Engineer: How does a nanobody grip a surface where greasy side chains sit among positive charges and exposed backbone? The target is an HTH cro/C1-type domain-containing protein from Proteus.

Target sequence: MKNKKKKIDIKIGHFIRQRRLVLGLNGKDLAEKLNLSQQQISRYERGECSFSFYTLILFLKALDEDINNYIKCFDFESYLNN

Starting nanobody: QVQLQESGGGLVQPGGSLRLSCAASGDVSSIIFRGWYRQSPGKQRELVATISDEDIILHVYSVKGRFTISRENAKNAWYLQMNSLKPEDTGVYYCHAILRSRKNSWGQGTQVTVSS

A model of the two together, with the target as the first chain:
């Protein structure tokens, strides 16, 4: 259970980091948009913090990402089969 | 500066396989994300797969289990193995790199056509 959740958090963090970098944003730029610290951004991007659904929506909005694009990148069935 | 060159596209029947290759030259040590995008006619370019410098891989759900991204550091190259191809996979495939400077580099694109 814990290891599977950790793997998902890493993949979500990886997606967030990739999308930030595509936009040319550094960690400080994203931190300011979300009213978080750079350390918190780094922890999310490395999968050291779990994304609540609310927090994920805030990240996607800050990155101008459609949630449908996010869903395309994840195996929803594998996630549900915890 | 990084230059990217794709190869391996072509015409294939449904159910077939292709392997795309991306060769990178220039300041290749600055690349931190490697990826593949595709663009179908009349649609926006979309991410297909990406691999980080720590080998964390994402595939979009529509290609998961059928496509595999990999890389070969010794050749400064990465690949997209495409199996069980479907007509909806038809499009121009671009290799993509994100540099440590946060700049993006793109290849010229290679056509993949899946048709009877």

Analyst: It has to cover the nonpolar patches while leaving polar groups with partners or water. All structures and binding changes here are computed, not measured. Numbering runs sequentially along each chain, without an antibody scheme.

Engineer: What happens with binder Ile32 to Thr and Asn104 to Ser?

Analyst: Ile32 in CDR1 rests against target Leu21, and Asn104 in CDR3 hydrogen-bonds to the backbone of target Val22. The pair is expected to reduce affinity sharply. No reliable binding pose emerges, so contacts cannot show which mutation is responsible.

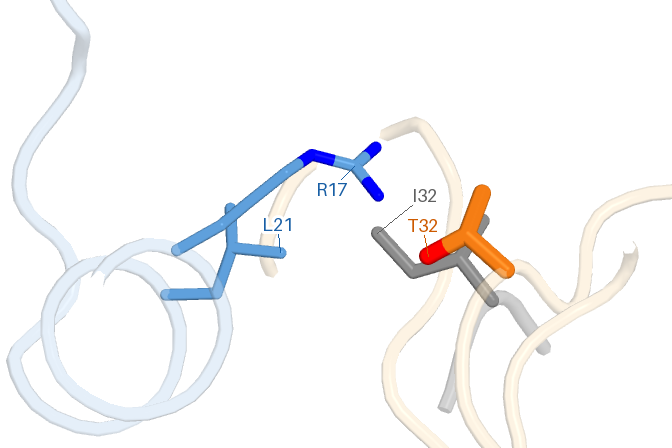
Binder Ile32 to Thr, with the old side chain gray, the new one orange, and target Arg17 and Leu21 blue. Only one of the repeated predictions is pictured each time, with dashes for its possible hydrogen bonds; the text counts only contacts that most of the models share.

Engineer: And Leu58 to Tyr with Asn104 to Asp?

Analyst: Leu58 in CDR2 contacts target Lys11, His14, Phe15 and Phe74, while Asn104 makes that backbone bond. The predicted loss is large, and the binder's placement is uncertain. Aspartate lacks asparagine's hydrogen-bond donor, which may matter, though the tyrosine could also contribute.

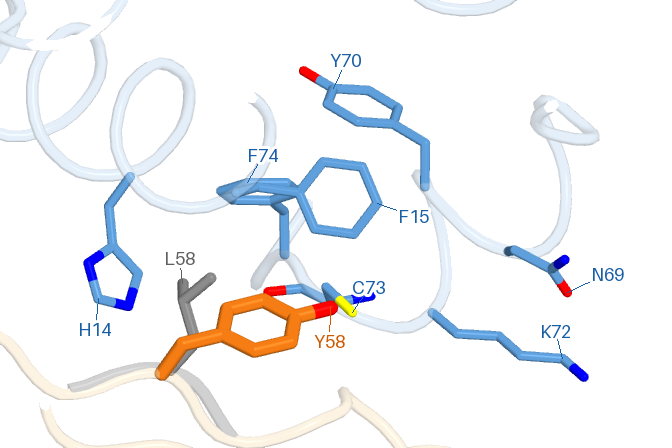
Binder Leu58 to Tyr, laid onto the earlier pose near target Phe15, Tyr70 and Phe74.

Engineer: What about Leu58 to Ile with Ile98 to Val?

Analyst: Leu58 has those same neighbors, and Ile98 in CDR3 meets target Gln18, Leu21 and Val22. This variant is computed to be favorable and becomes the current lead. Ile58 touches target His14, Phe15 and Cys73, and Val98 keeps Leu21 and Val22. Binder Ser52 and Glu54 gain hydrogen bonds to target His14, suggesting that CDR2 settles better.

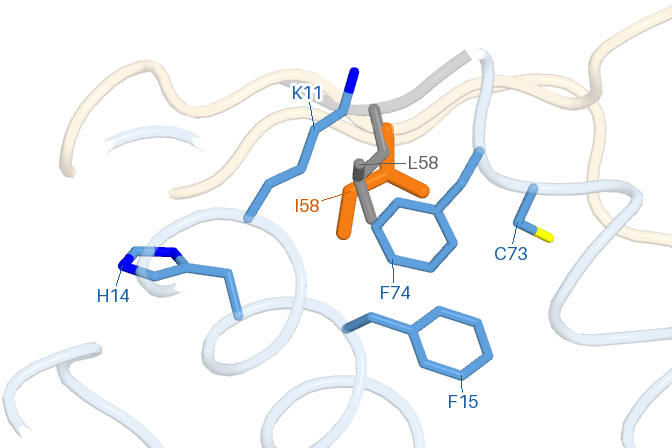
Binder Leu58 to Ile near target His14, Phe15 and Cys73.

Engineer: How do Phe33 to Leu, His59 to Tyr and Arg102 to Asn fare?

Analyst: Phe33 in CDR1 covers target His14, Arg17, Gln18 and Leu21, while His59 in CDR2 grazes target Lys72 through Phe74. Arg102 in CDR3 lies along target Leu21, Gly24, Leu25 and Asn26, bonding to the Gly24 backbone. Affinity is expected to fall steeply. Leu33 retains only target Gln18 and Asn102 only Gly24, so both replacements probably cover too little surface.

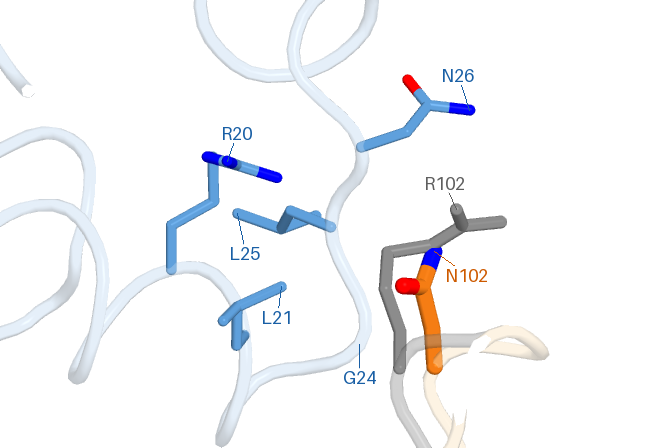
Binder Arg102 to Asn near target Leu21, Gly24 and Asn26.

Engineer: Take His59 to Phe with Val98 to Lys.

Analyst: His59 skims the target, whereas Val98 sits on its Leu21 and Val22. The computed effect is very unfavorable, with no dependable pose. A charge placed on that nonpolar patch is a plausible cause, though it is not isolated.

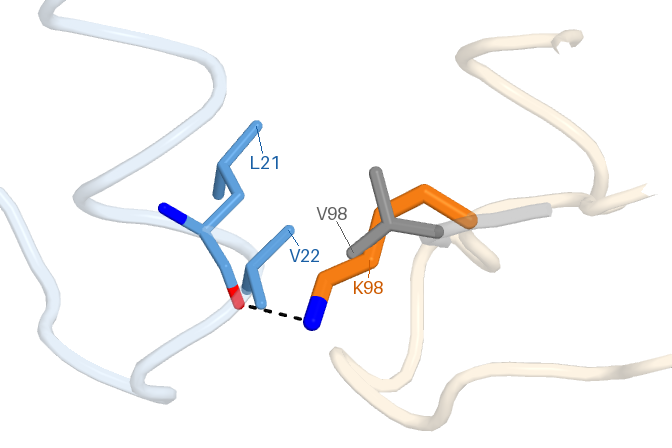
Binder Val98 to Lys beside target Leu21 and Val22.

Engineer: What follows from Phe33 to Asp and Leu99 to Ile?

Analyst: Phe33 spans the target helix from His14 to Leu21, and Leu99 in CDR3 brushes that leucine. A large loss is predicted. Asp33 hardly reaches the helix, Ile99 has no steady contact, and binder Ser52 and Glu54 lose their bonds to target His14. A small carboxylate seems a poor substitute for a broad ring.

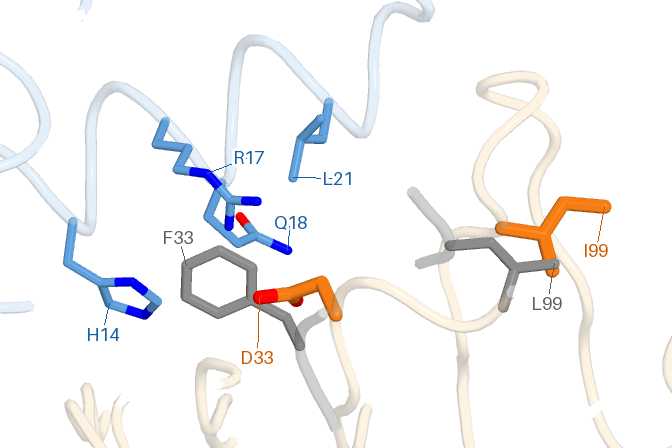
Binder Phe33 to Asp and Leu99 to Ile near target His14, Gln18 and Leu21.

Engineer: Consider Glu54 to Tyr, Leu99 to Ile and Arg102 to Tyr.

Analyst: Glu54 touches and hydrogen-bonds to target His14, Leu99 is marginal, and Arg102 follows the target's Gly24 loop. Together the mutations are expected to reduce affinity greatly. The complex is too uncertain to supply a structural explanation.

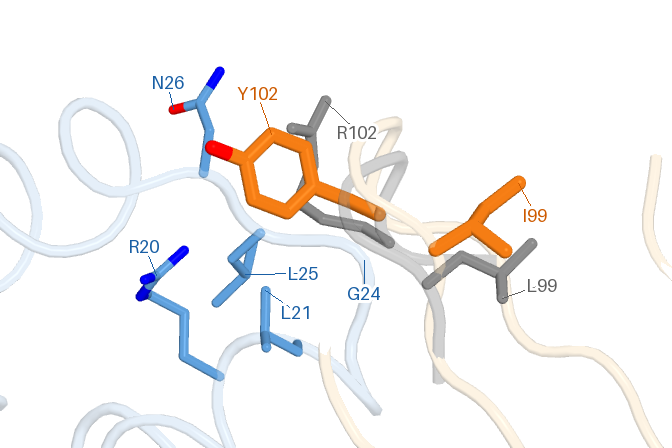
Binder Arg102 to Tyr and Leu99 to Ile near target Leu21 and Gly24.

Engineer: Suppose Arg102 to Tyr comes with Glu54 to Asp.

Analyst: The old residues again hold the target's Gly24 loop and His14. This is computed to be strongly unfavorable. Tyr102 contacts target Leu21, Gly24 and Asn26 without the backbone bond, and the shorter Asp54 scarcely reaches His14. Either missing hydrogen bond could contribute.

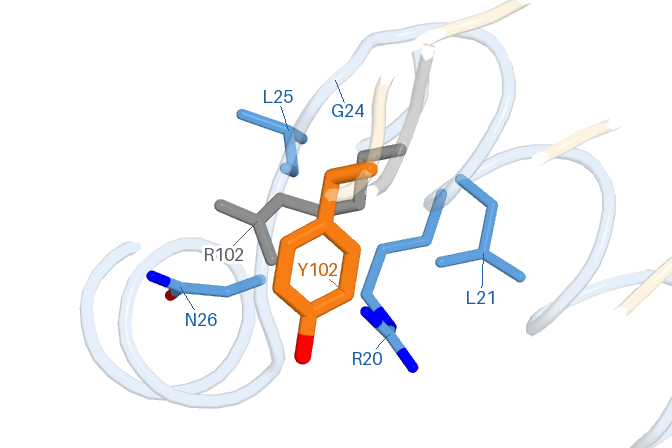
Binder Arg102 to Tyr beside target Leu21, Gly24 and Asn26.

Engineer: What of Ile56 to Val with Arg102 to Glu?

Analyst: Ile56 in CDR2 leans on target Ile10, Lys11 and His14, and Arg102 holds the loop. The result is a large predicted loss. Val56 keeps the same partners. Glu102 forms a salt bridge with target Arg20 and still touches Leu21, but this apparently cannot compensate for leaving the loop.

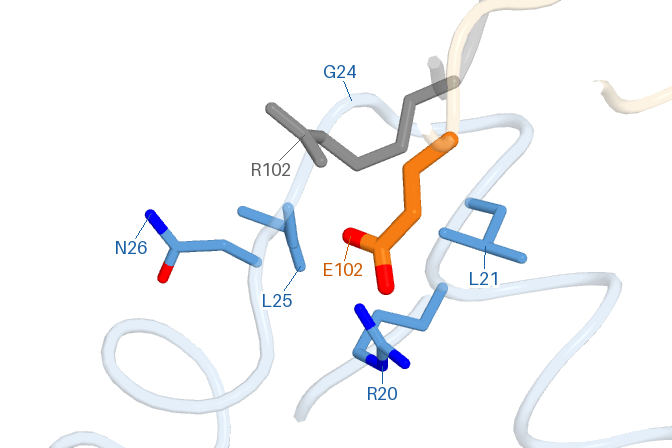
Binder Arg102 to Glu near target Arg20, Leu21 and Gly24.

Engineer: And Phe33 to Leu with Ser52 to Asn?

Analyst: Phe33 covers the target helix, where Ser52 bonds to target His14. These mutations are expected to reduce affinity markedly. Leu33 contacts only target Gln18, Asn52 just grazes His14, and binder Glu54 also lets go of that histidine. A loosened hold on the helix is the likely cause.

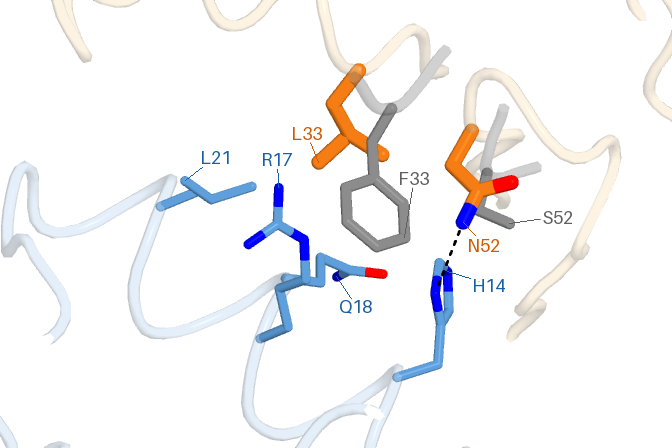
Binder Phe33 to Leu and Ser52 to Asn near target His14 and Gln18.

Engineer: How about Ile56 to Val with Ile58 to Phe?

Analyst: Ile56 touches target Ile10, Lys11 and His14, and Ile58 touches target His14, Phe15 and Cys73. The pair is expected to enhance affinity and joins the current lead. Val56 drops Lys11, while Phe58 nestles among target Phe15, Tyr70, Cys73 and Phe74. In the binder framework, Tyr37 gains a hydrogen bond to target Arg19, and Tyr61 loses its backbone bond to target Lys72. Aromatic packing plausibly explains the gain, though the mutations are not separated.

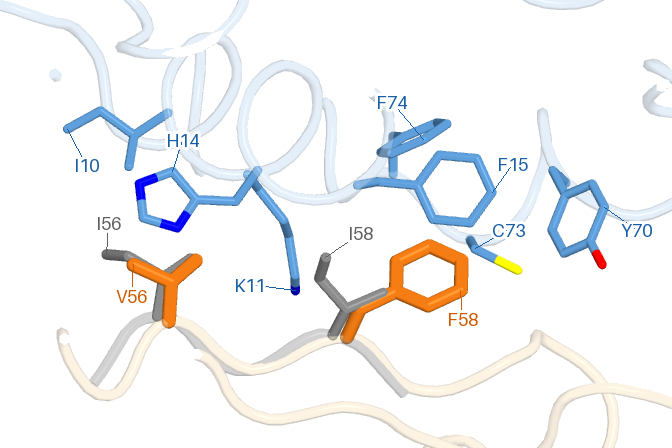
Binder Ile58 to Phe and Ile56 to Val near target Ile10, Phe15, Tyr70 and Phe74.

Engineer: What do Ile32 to Arg and His59 to Asn do?

Analyst: Ile32 contacts target Leu21, and His59 now brushes only target Cys73. Predicted affinity is essentially unchanged, so the current lead stays. Asn59 remains peripheral, and Arg32 approaches the like-charged target Arg17. Perhaps water screens the repulsion.

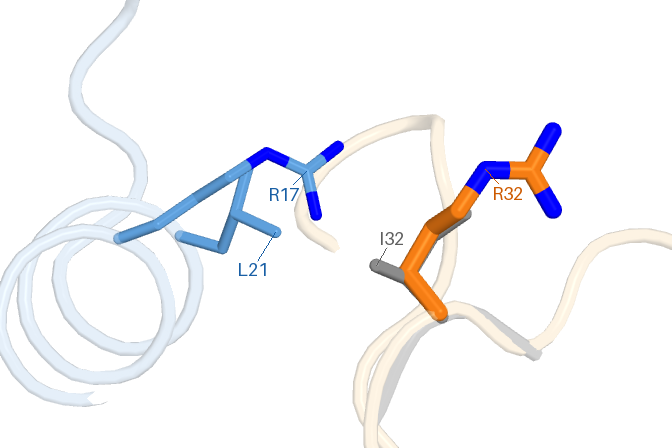
Binder Ile32 to Arg beside target Arg17 and Leu21.

Engineer: Take Ile57 to Thr, His59 to Tyr and Leu99 to Thr.

Analyst: Ile57 in CDR2 grazes target Lys11, His59 grazes target Cys73, and Leu99 has no stable contact. There is a predicted gain, and all three are carried forward. Thr57 hydrogen-bonds to Lys11 through both backbone and side chain, and binder Val56 now touches that lysine too. Tyr59 and Thr99 make only glancing contact, so Thr57 is the likeliest contributor, although it is not tested alone.

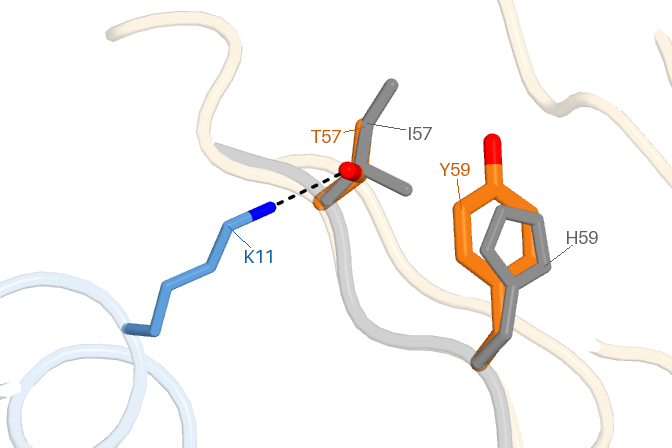
Binder Ile57 to Thr and His59 to Tyr, with target Lys11.

Engineer: What happens with Phe33 to Leu and Val56 to Ile?

Analyst: Phe33 still spans the helix, and Val56 meets target Ile10, Lys11 and His14. The variant is computed to be highly unfavorable. Leu33 keeps only target Gln18, Ile56 keeps only His14, and Thr57 loses its side-chain bond. Leucine shows the same shrunken footprint each time it replaces Phe33, suggesting that the ring matters.

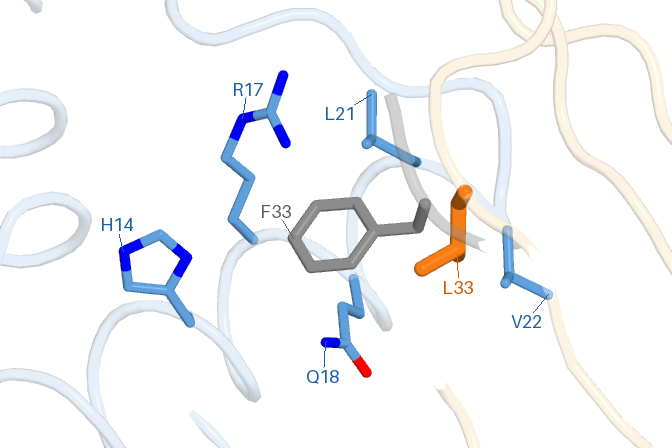
Binder Phe33 to Leu near target His14, Arg17, Gln18 and Leu21.

Engineer: Consider Tyr59 to Gly, Val98 to Leu and Arg102 to Gln.

Analyst: Tyr59 skims target Cys73, Val98 covers target Leu21 and Val22, and Arg102 follows the loop. The predicted loss is large. Gly59 and Leu98 keep those partners, while Gln102 bonds to the target's Leu25 backbone instead of Gly24 and loses Asn26. Reduced loop coverage or glycine's flexibility could be responsible.

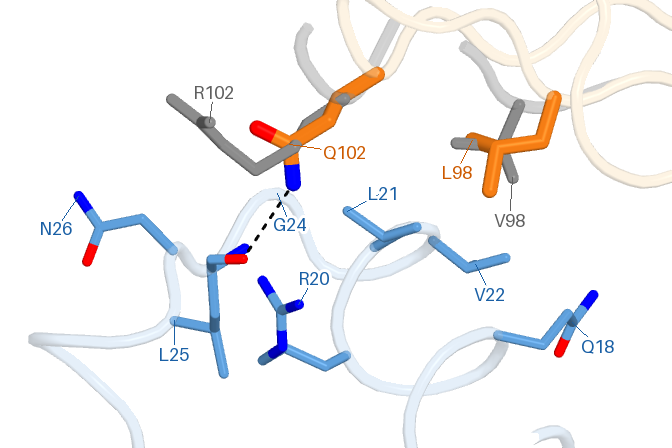
Binder Arg102 to Gln and Val98 to Leu near target Leu21, Val22, Gly24 and Leu25.

Engineer: And Thr50 to Phe with Asn104 to Gly?

Analyst: Thr50 in CDR2 rests on target Gln18, and Asn104 bonds to the target's Val22 backbone. Affinity is expected to drop sharply, and no trustworthy pose results. The ring might crowd the helix, and glycine has no side chain to make the bond, but neither cause is established.

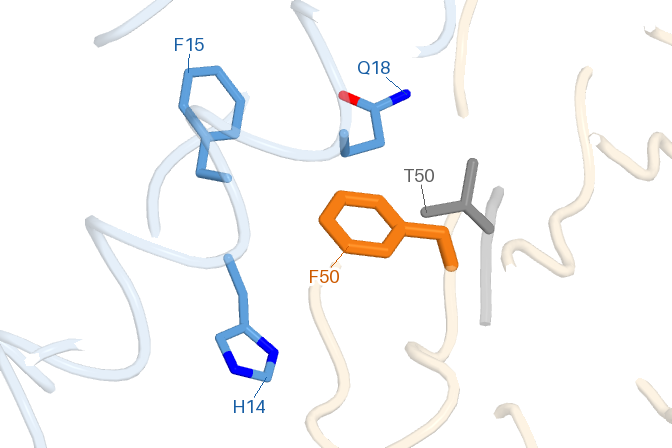
Binder Thr50 to Phe near target His14, Phe15 and Gln18.

Engineer: How do Thr57 to Ile and Phe58 to Leu fare?

Analyst: Thr57 bonds to target Lys11, and Phe58 sits in the target's aromatic cluster. Restoring the starting residues is computed to be unfavorable. Ile57 keeps only the backbone bond, and Leu58 touches target Lys11, Phe15 and Phe74 but misses Tyr70 and Cys73. This supports a role for the hydroxyl, the ring or both.

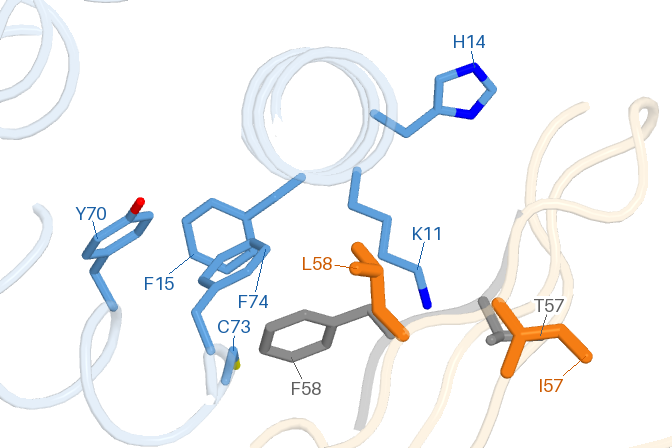
Binder Phe58 to Leu and Thr57 to Ile near target Lys11, Phe15, Tyr70 and Phe74.

Engineer: What about Val98 to Ile with Arg102 to Glu?

Analyst: Val98 contacts target Leu21 and Val22, and Arg102 holds the adjoining loop. The pair is expected to reduce affinity. Ile98 trades target Val22 for Gln18, Glu102 touches only Leu21, and binder Asn104 loses its backbone bond. CDR3 appears to lose its grip on the end of the helix.

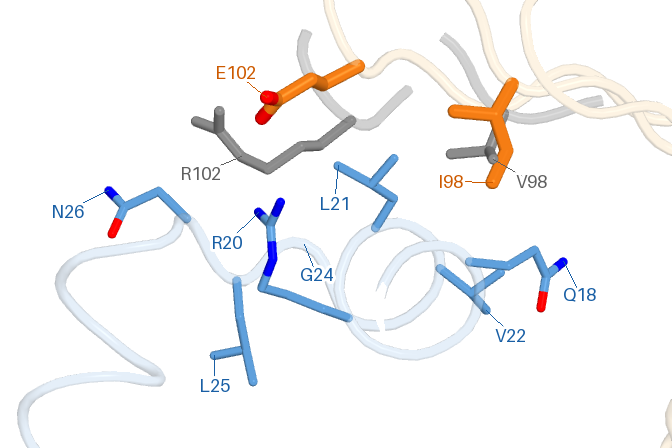
Binder Arg102 to Glu and Val98 to Ile near target Gln18, Leu21, Val22 and Gly24.

Engineer: Which design comes out best overall?

Analyst: It carries Ile56 to Val, Ile57 to Thr, Leu58 to Phe, His59 to Tyr, Ile98 to Val and Leu99 to Thr. Its predicted gain over the start is large, and its interface is modelled with confidence.

Final sequence: QVQLQESGGGLVQPGGSLRLSCAASGDVSSIIFRGWYRQSPGKQRELVATISDEDVTFYVYSVKGRFTISRENAKNAWYLQMNSLKPEDTGVYYCHAVTRSRKNSWGQGTQVTVSS

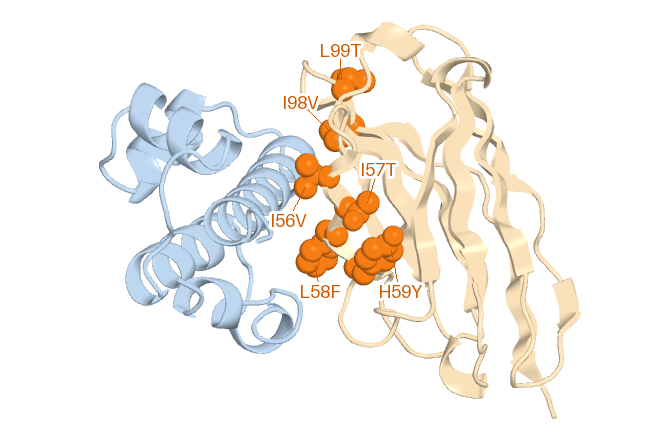
The final complex, with the target pale blue, the binder pale orange, and side chains that differ from the start as orange spheres.

Engineer: So what does this target want from a binder?

Analyst: The predictions favor two aromatic anchors: Phe33 across the target helix from His14 to Leu21, and Phe58 against target Phe15, Tyr70 and Phe74. They favor compact nonpolar residues alongside, with Val56 by target Ile10 and Val98 on target Leu21 and Val22.

The favored polar partners are Thr57 for target Lys11, Ser52 for target His14, and Tyr37 for target Gln18 and Arg19. The target's exposed backbone is met by the long Arg102 at Gly24 and the amide of Asn104 at Val22. Binder positions 59 and 99 are peripheral, and position 32 can accept arginine.

The predictions argue against shrinking Phe33, putting lysine at position 98, or replacing Arg102 or Asn104, even when an acidic residue can pair with a target charge. Because every variant combines mutations, these preferences for single positions remain inferences.